Side-chain replacements in a minibinder against a Bacillus TIGR01741 family protein

Target, a TIGR01741 family protein from Bacillus (possibly one domain of it): METNKMSELYKEIAENIHEIIPTEWHKVWLYSEVLNDSSEVAFYFCTDEEKYFYGHNIPYDFQVSERVYVNILIRMQELFIQLREECIKHNEQVWTTATLELEHTGKLSIEFGYDDVLNSGLNGSQRKAIWAYENLGIYPKRKSVREFLEEYIKNKEENN

Starting binder, 85 residues: MTELQLKILKNQLEELLEDIEFIREDIDNSEDEDEREDLIEELKIAYRRFVRYVKYGIEESKDNEELQKEFKKLYKKLEKVMPKI

Folding the sequences together gives this model.
Amino acid sequence: METNKMSELYKEIAENIHEIIPTEWHKVWLYSEVLNDSSEVAFYFCTDEEKYFYGHNIPYDFQVSERVYVNILIRMQELFIQLREECIKHNEQVWTTATLELEHTGKLSIEFGYDDVLNSGLNGSQRKAIWAYENLGIYPKRKSVREFLEEYIKNKEENN
Amino acid sequence: MTELQLKILKNQLEELLEDIEFIREDIDNSEDEDEREDLIEELKIAYRRFVRYVKYGIEESKDNEELQKEFKKLYKKLEKVMPKI
Repeated sequence: METNKMSELYKEIAENIHEIIPTEWHKVWLYSEVLNDSSEVAFYFCTDEEKYFYGHNIPYDFQVSERVYVNILIRMQELFIQLREECIKHNEQVWTTATLELEHTGKLSIEFGYDDVLNSGLNGSQRKAIWAYENLGIYPKRKSVREFLEEYIKNKEENN
Repeated sequence: MTELQLKILKNQLEELLEDIEFIREDIDNSEDEDEREDLIEELKIAYRRFVRYVKYGIEESKDNEELQKEFKKLYKKLEKVMPKI
């Protein structure tokens, strides 16, 4: 069910994405994780040249002030907290994760995950690596995380 | 910054510190010079972000003694985990 408040929040999130990315882009993939004592957002975007960027590298990649970037990021994290609060208020199942896709045309889609993140046995880097692989086909550069992901994929295939 | 915004920033710093610790371990265990160079660059980026964000948190939490102490504690933790490269 989508309330008027949820629709407003989706618009604000899309506006925030347009603000946080300092270049023209083709598509954004965004991960949100909201727990009782934490809120996290990570995202990737690509340009028309099929060049992929990690969102948290924007200050480095585009010479943007770290303070400007983090203020916009914190606002986005607040919007996802409000979205989760709206879901709770309306007695919907409480999500822990969200996957948002936004195309340069304005086409937005969002899917929610309900897994018990705290009891998963995975750390934040591992959860984000799985997400990036499943949604973008990206392997992490860091060897320890890549080896974890490779073992995770292997185990998943064996248990299918 | 509101109290919620400060807590969000604190959570970002905690995740970044954990990443710095993992990057440092990977540097120590790397036998590939090209990989080590990439990891050192990643560490420099993470370190710069942490220092800038923690100082910002300390500045913005001047009216919230409890949270300011937490930001200062995080900054001290960074100093203990930085690699000697």

The binder's first helix lay against the target's Ile74, Gln77, Glu78 and Ile81, passed Asp37 to Glu40, and reached Ser125 and Arg142. Its second helix ran from the target's Lys143 past Tyr60 and His56 to Glu66, Arg67, Val70 and Asn71. All structures and binding changes here were predicted by computation, not observed in experiments. Each step was built on, and compared with, the best design so far, called the current lead.

The first step was Arg49Asn, in the second helix, where the arginine had rested against the target's His56 and Glu66. Predicted affinity fell sharply relative to the starting design. The variant could not be placed on the target with confidence. Asparagine probably lacked the reach of arginine, and also gave up a positive charge near an acidic residue.

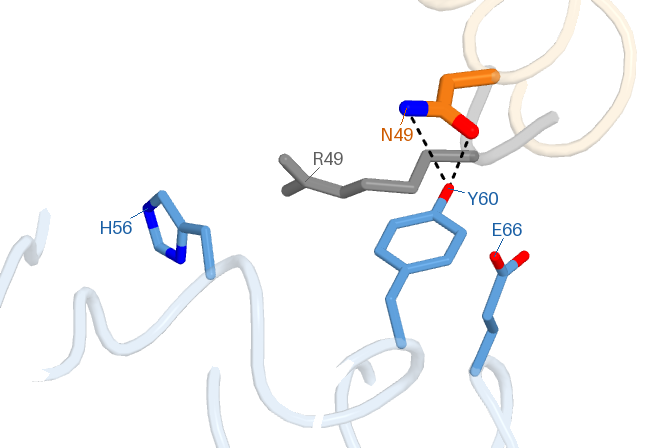
Arg49Asn near the target's His56, Tyr60 and Glu66, with the old side chain gray, the new one orange and target residues blue. In every panel, a dashed line is a polar contact in that particular model; the text goes by what most predictions agree on, which may be fewer bonds.

Next came Tyr56Ile, further along that helix. The tyrosine had contacted the target's Arg67, Val70 and Asn71, hydrogen bonding to the last. The replacement made predicted binding stronger and became the current lead. Isoleucine touched only Arg67, but the binder's Glu60 gained a salt bridge to that arginine and its Met1 reached the target's Ile74, while its Phe22 left the target's Asn123. A compact nonpolar side chain may have let the helix settle more favorably.

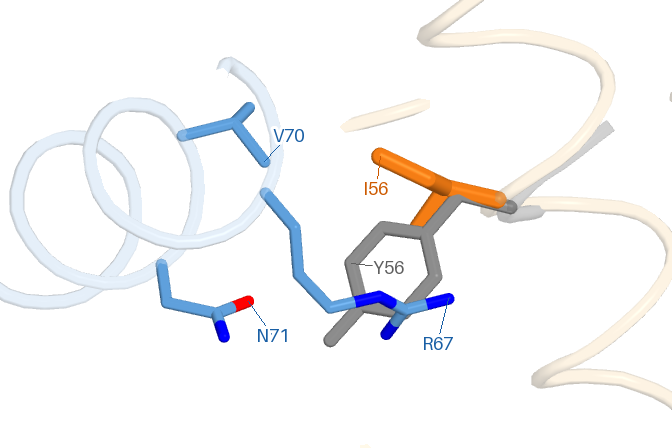
Tyr56Ile with the target's Arg67, Val70 and Asn71.

Arg49Gln was then evaluated, replacing an arginine that lay against the target's His56. The result was a looser predicted binder than the current lead. Glutamine hydrogen bonded to the backbone of His56 but lost the packing. As with asparagine, a shorter neutral side chain seemed a poor substitute.

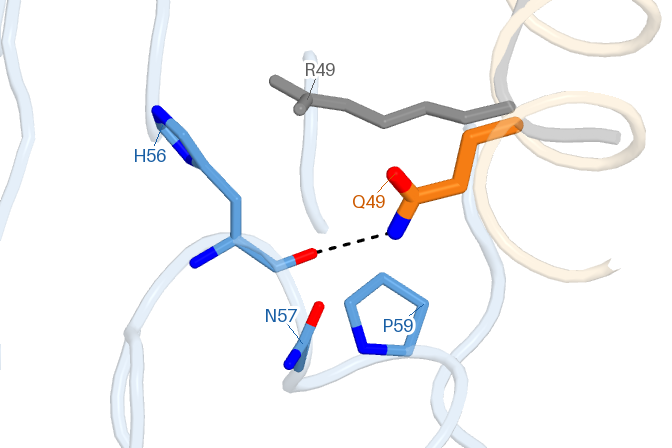
Arg49Gln with the target's His56, Asn57 and Pro59.

Ile56Asp exchanged the isoleucine resting on the target's Arg67 for an acid. In the model it greatly impaired binding. Aspartate kept the contact and added a salt bridge, so the contacts alone did not explain the drop. The cost of stripping water from a charge, or aspartate's poor fit to helices, may have outweighed the pairing.

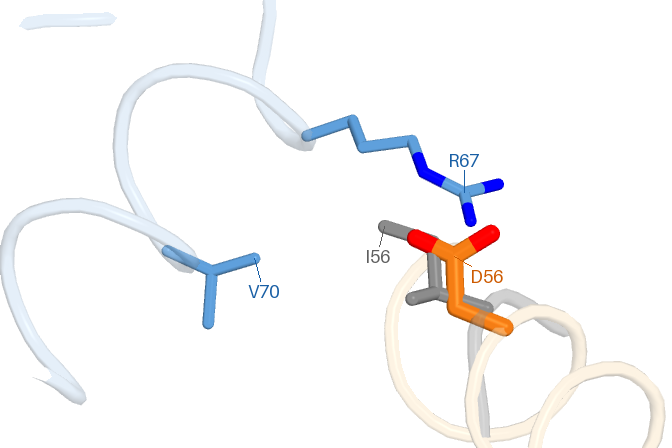
Ile56Asp with the target's Arg67 and Val70.

The next step combined Ile8Glu, Glu35Lys and Arg48Val. Ile8, in the first helix, had nestled against the target's Ile74, Gln77 and Ile81. In the second helix, Glu35 had touched the target's Lys143 and Arg48 had paired with its Glu66. Computed affinity was greatly diminished, and no reliable binding arrangement emerged. A charge on a nonpolar patch, a lysine facing a lysine and a lost salt bridge were all plausible, inseparable causes.

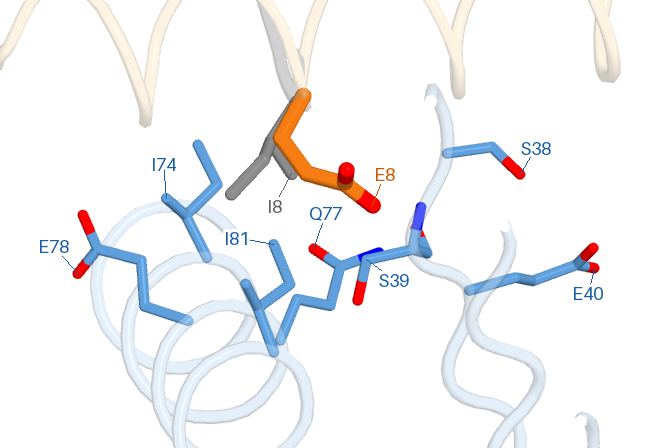
Ile8Glu, laid onto the earlier design's pose, with the target's Ile74, Gln77, Glu78 and Ile81.

Ile45Lys altered a second-helix residue that had no persistent target contact in the current lead. It strengthened predicted binding and was carried forward. Lysine lay against the target's Tyr60, and the binder's Glu15 gained a salt bridge to the target's Lys128. The long side chain probably reached the ring more readily while leaving its charge in water.

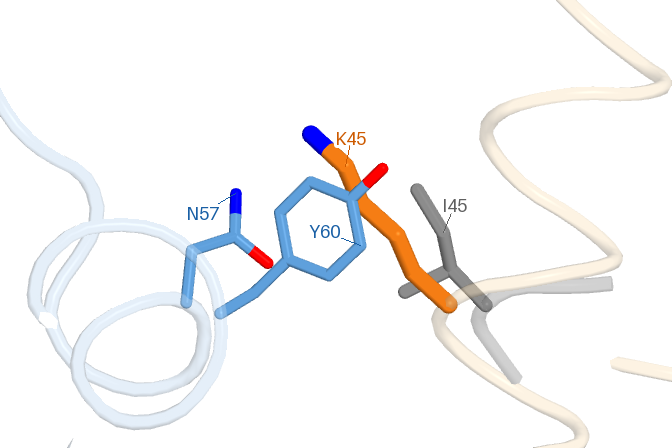
Ile45Lys with the target's Asn57 and Tyr60.

Ile56Arg returned to the isoleucine on the target's Arg67 and gave a far looser predicted binder. The new arginine hydrogen bonded to the target's Asn71 but brought like charges together at Arg67. The binder's Glu59 lost its salt bridge there, and its Tyr53 and Glu42 left the target's Glu66 and Arg142, respectively. With both charges faring badly, position 56 appeared to prefer a neutral residue.

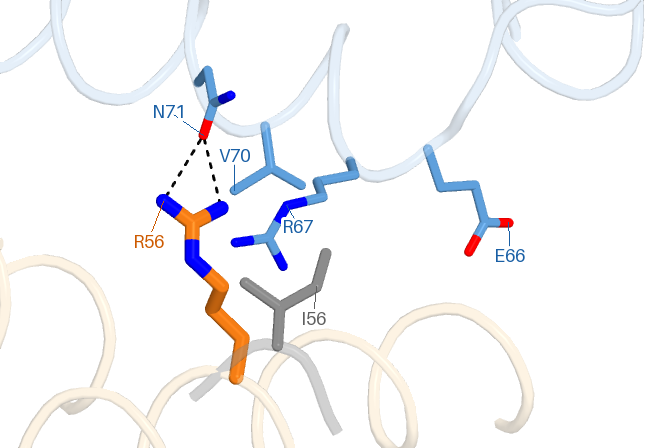
Ile56Arg with the target's Glu66, Arg67, Val70 and Asn71.

Ile8Lys, Glu35Tyr and Arg49Ser were modeled together. The old residues had touched, in turn, the target's patch around Ile74, its Lys143 and its His56. The combination appeared to impair binding severely, leaving no dependable placement on the target. Shortening Arg49 had already been unfavorable alone, and a charge at position 8 may have added to the damage, but the shares were unknown.

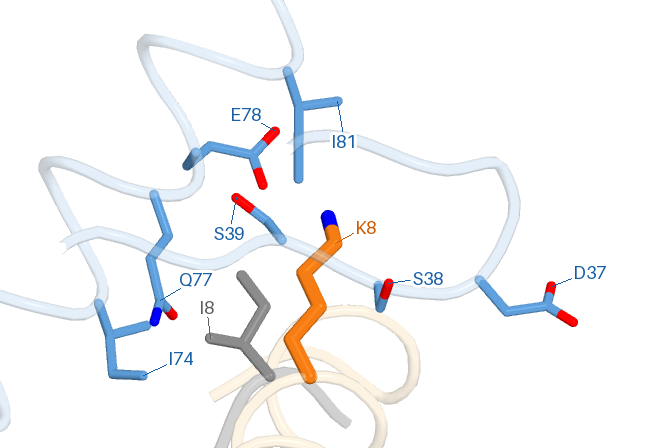
Ile8Lys with the target's Ser38, Ser39, Ile74, Gln77 and Ile81.

Asn11Gly, Arg52Lys and Ile56Asp followed. Asn11 had hydrogen bonded to the target's Asp37 backbone, Arg52 had formed a salt bridge with its Glu66, and Ile56 had leaned on its Arg67. Predicted affinity dropped far below the current lead's. Glycine made no lasting contact, lysine only grazed Glu66, and aspartate again paired with Arg67. Ile56Asp had caused a large drop by itself earlier, so the other two replacements could not be judged.

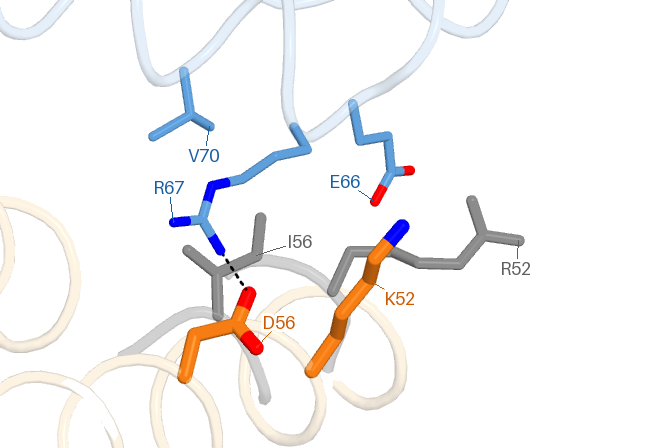
Ile56Asp and Arg52Lys with the target's Glu66, Arg67 and Val70.

Glu41Val replaced a second-helix glutamate that only brushed the target's Tyr60. It made essentially no difference to predicted binding, and the current lead stayed. Valine found no stable contact, and the binder's Glu42 left the target's Arg142. Position 41 seemed to contribute little in this design.

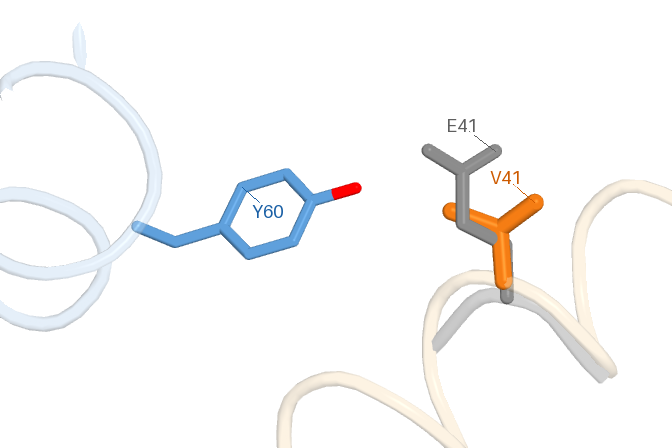
Glu41Val with the target's Tyr60.

Gln12Glu, Glu15Arg and Glu35Tyr were evaluated next. Gln12 had hydrogen bonded to the target's Gln77, Glu15 had paired with its Lys128 while lying near its like-charged Glu40, and Glu35 had touched its Lys143. The result was a tighter predicted binder, and all three entered the current lead.

Glu12 kept the bond to Gln77. Arg15 formed a salt bridge with Glu40 and a hydrogen bond to the target's Ser39 backbone. Tyr35 lay against the target's Arg142 and Lys143, bonding to the latter's backbone. The binder's Glu42 also paired with the target's Lys141, though its Asn11, Asp19 and Ile23 each lost a contact. Turning repulsion into attraction at Glu40 was a plausible benefit, but no replacement was isolated.

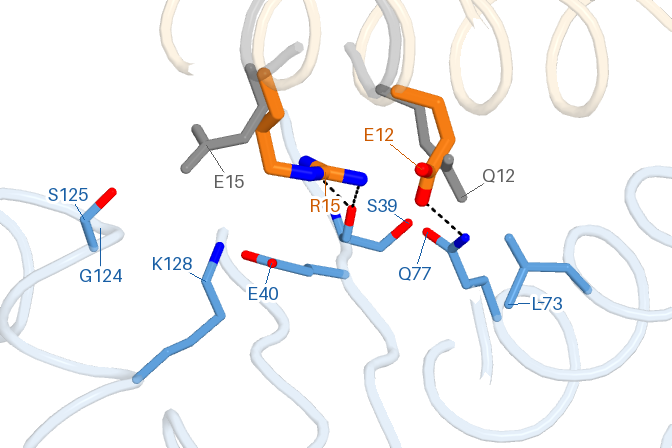
Glu15Arg and Gln12Glu with the target's Ser39, Glu40, Gln77 and Lys128.

Phe22Glu changed a first-helix ring that had rested on the target's Arg142. In the model it left binding about the same and was not kept. Glutamate formed a salt bridge with Arg142 and a hydrogen bond to the target's Ser125, while the binder's Glu42 lost its packing on the target's Lys141. Polar pairing apparently made up for the ring.

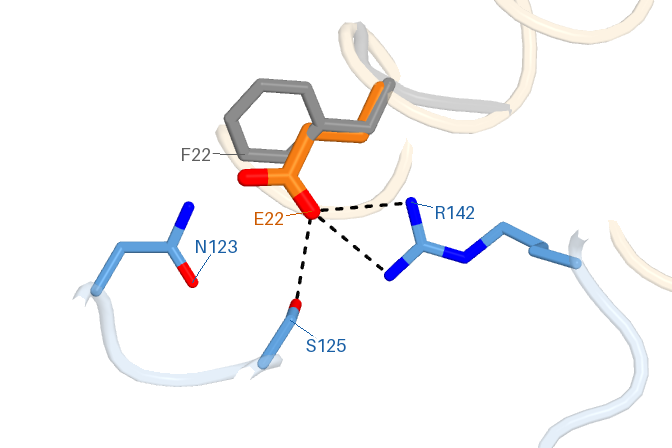
Phe22Glu with the target's Asn123, Ser125 and Arg142.

Arg52Ala removed a side chain that had packed and formed a salt bridge with the target's Glu66. Predicted affinity was retained, and the current lead stood. Alanine still touched Glu66, although the binder's Tyr53 no longer did. The salt bridge seemed dispensable, perhaps because the binder's Arg48 could pair with the same glutamate.

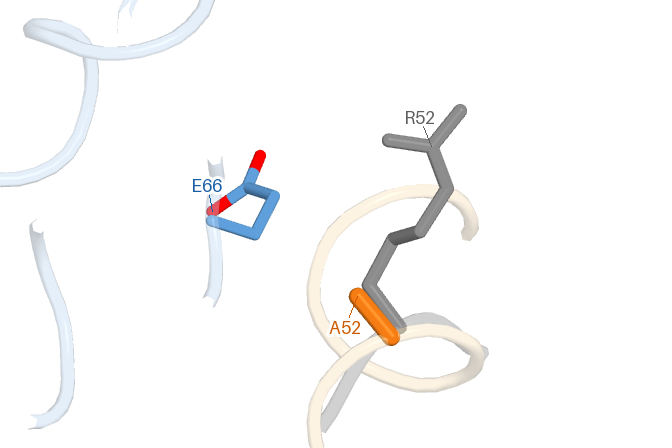
Arg52Ala with the target's Glu66.

Gln5Glu, Ile8Val and Glu12Arg all fell in the first helix. Gln5 had touched the target's Ile74 and hydrogen bonded to its Glu78, Ile8 had lain on Ile74 and Gln77, and Glu12 had bonded to Gln77. Together they made predicted binding much weaker. Valine kept isoleucine's contacts, but Glu5 faced a like charge at Glu78, and Arg12 left Gln77 for the target's His56. The binder's Arg15 also lost its backbone bond. Repulsion and a shifted helix may both have contributed.

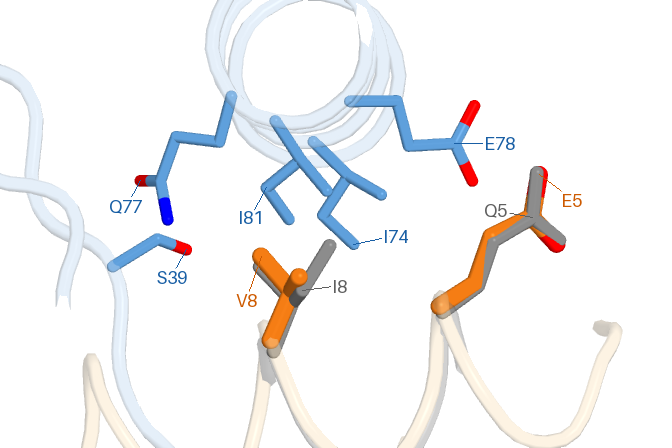
Ile8Val and Gln5Glu with the target's Ile74, Gln77, Glu78 and Ile81.

The following step joined Arg15Ile, Phe22Ile and Asp26His. Arg15 had engaged the target's Ser39 and Glu40, Phe22 its Arg142, and Asp26 its Ser144. The variant was predicted to bind more loosely than the current lead. Ile15 touched Glu40 without either polar interaction, Ile22 only skimmed the target's Asn123 and Arg142, and His26 kept a hydrogen bond to Ser144. The binder's Glu42 lost the target's Lys141. Removing Arg15 was a likely but unseparated cause.

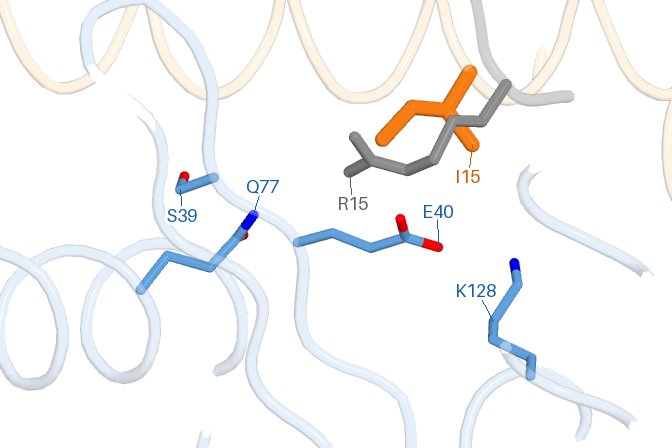
Arg15Ile with the target's Ser39, Glu40, Gln77 and Lys128.

Ile8Ser, Ile23Glu and Tyr53Glu were modeled as a set. Ile8 had contacted the target's Ile74 and Gln77, Ile23 had grazed its Arg142, and Tyr53 had covered its Glu66 and Val70. Binding appeared greatly impaired. Ser8 traded its packing for a bond to the target's Ser39 backbone, which the binder's Arg15 lost. Glu23 remained marginal, and Glu53 kept only Val70. Reduced nonpolar contact on both helices may have been responsible.

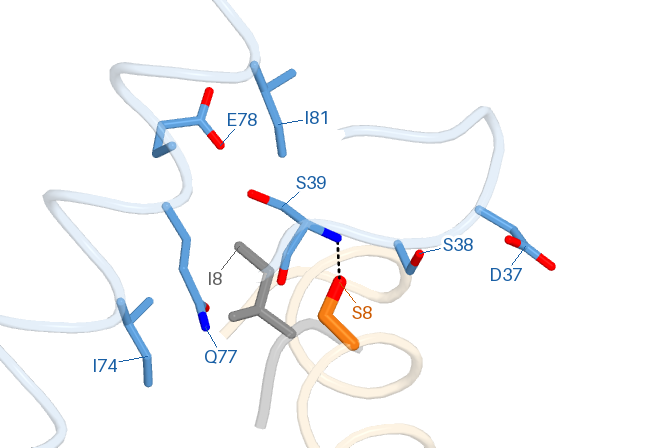
Ile8Ser with the target's Ser39, Ile74, Gln77 and Ile81.

Glu31Ser lay in the loop between the two helices, where the glutamate had no regular target contact. Predicted affinity held level, and the replacement was not adopted. Serine made no steady contact either, as suited a position outside the interface.

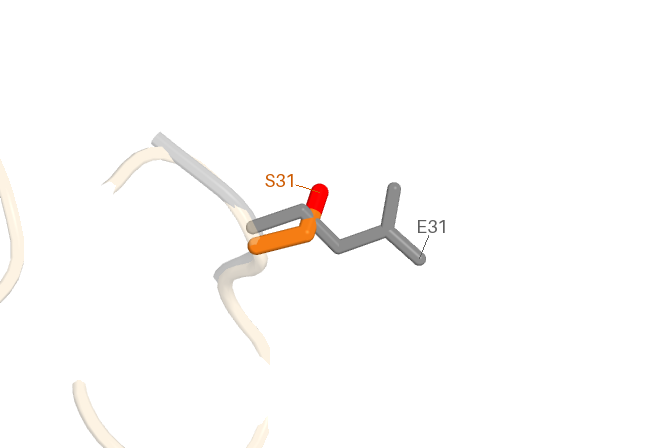
Glu31Ser, with no target residue close enough to be drawn.

Asp19Leu, Tyr35Glu and Arg52Glu came together. Asp19 had just reached the target's Ser125, Tyr35 had engaged its Arg142 and Lys143, and Arg52 had paired with its Glu66. They left predicted binding about the same and were not kept. Leu19 remained peripheral, Glu35 touched only Lys143, and Glu52 lay against Glu66 without a salt bridge. Unless opposing effects canceled, neither Tyr35 nor Arg52 was essential.

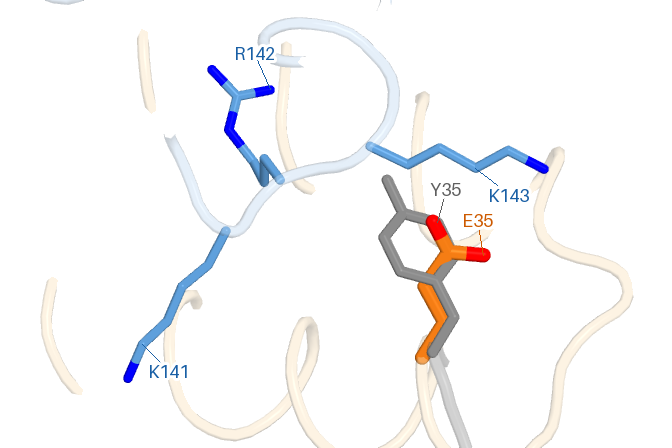
Tyr35Glu with the target's Lys141, Arg142 and Lys143.

The best design carried Tyr56Ile, Ile45Lys, Gln12Glu, Glu15Arg and Glu35Tyr. It was predicted to bind far better than the starting design, with a confidently modeled interface.

Final binder: MTELQLKILKNELERLLEDIEFIREDIDNSEDEDYREDLIEELKKAYRRFVRYVKIGIEESKDNEELQKEFKKLYKKLEKVMPKI

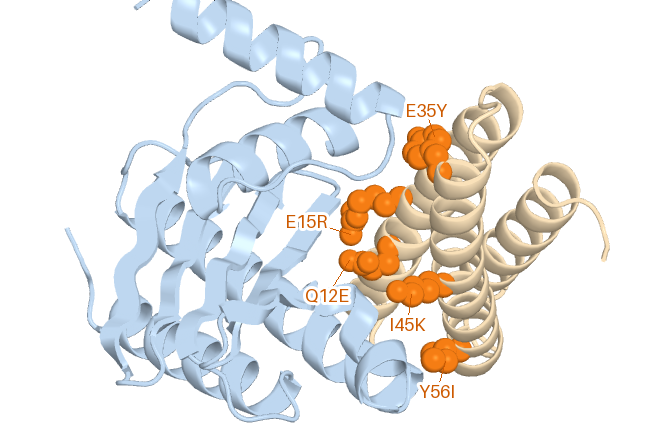
The final complex, with the target pale blue, the binder pale orange and the side chains that differ from the start as orange spheres.

On the binder's second helix, the predictions favored a long, positive Arg49 against the target's His56, lysine at 45 against its Tyr60, and a compact nonpolar Ile56 beside its Arg67. The binder's Glu59 and Glu60 supplied the salt bridges to that arginine. Shorter neutral residues at 49 and either charge at 56 were disfavored, even when they made a new polar bond.

The remaining preferences rested on combined replacements and were less certain. The predictions favored keeping Ile8 on the target's Ile74 and Gln77, a neutral Gln5 beside its Glu78, a hydrogen bond from position 12 to its Gln77, Arg15 at its Ser39 and Glu40, and Tyr53 over its Val70. Every variant that changed Ile8 fared much worse, and like charges facing Glu78 or Arg67 were best avoided. Binder positions 22, 31, 41 and 52, and probably 19 and 35, tolerated the alternatives tried and looked like the freest places to vary.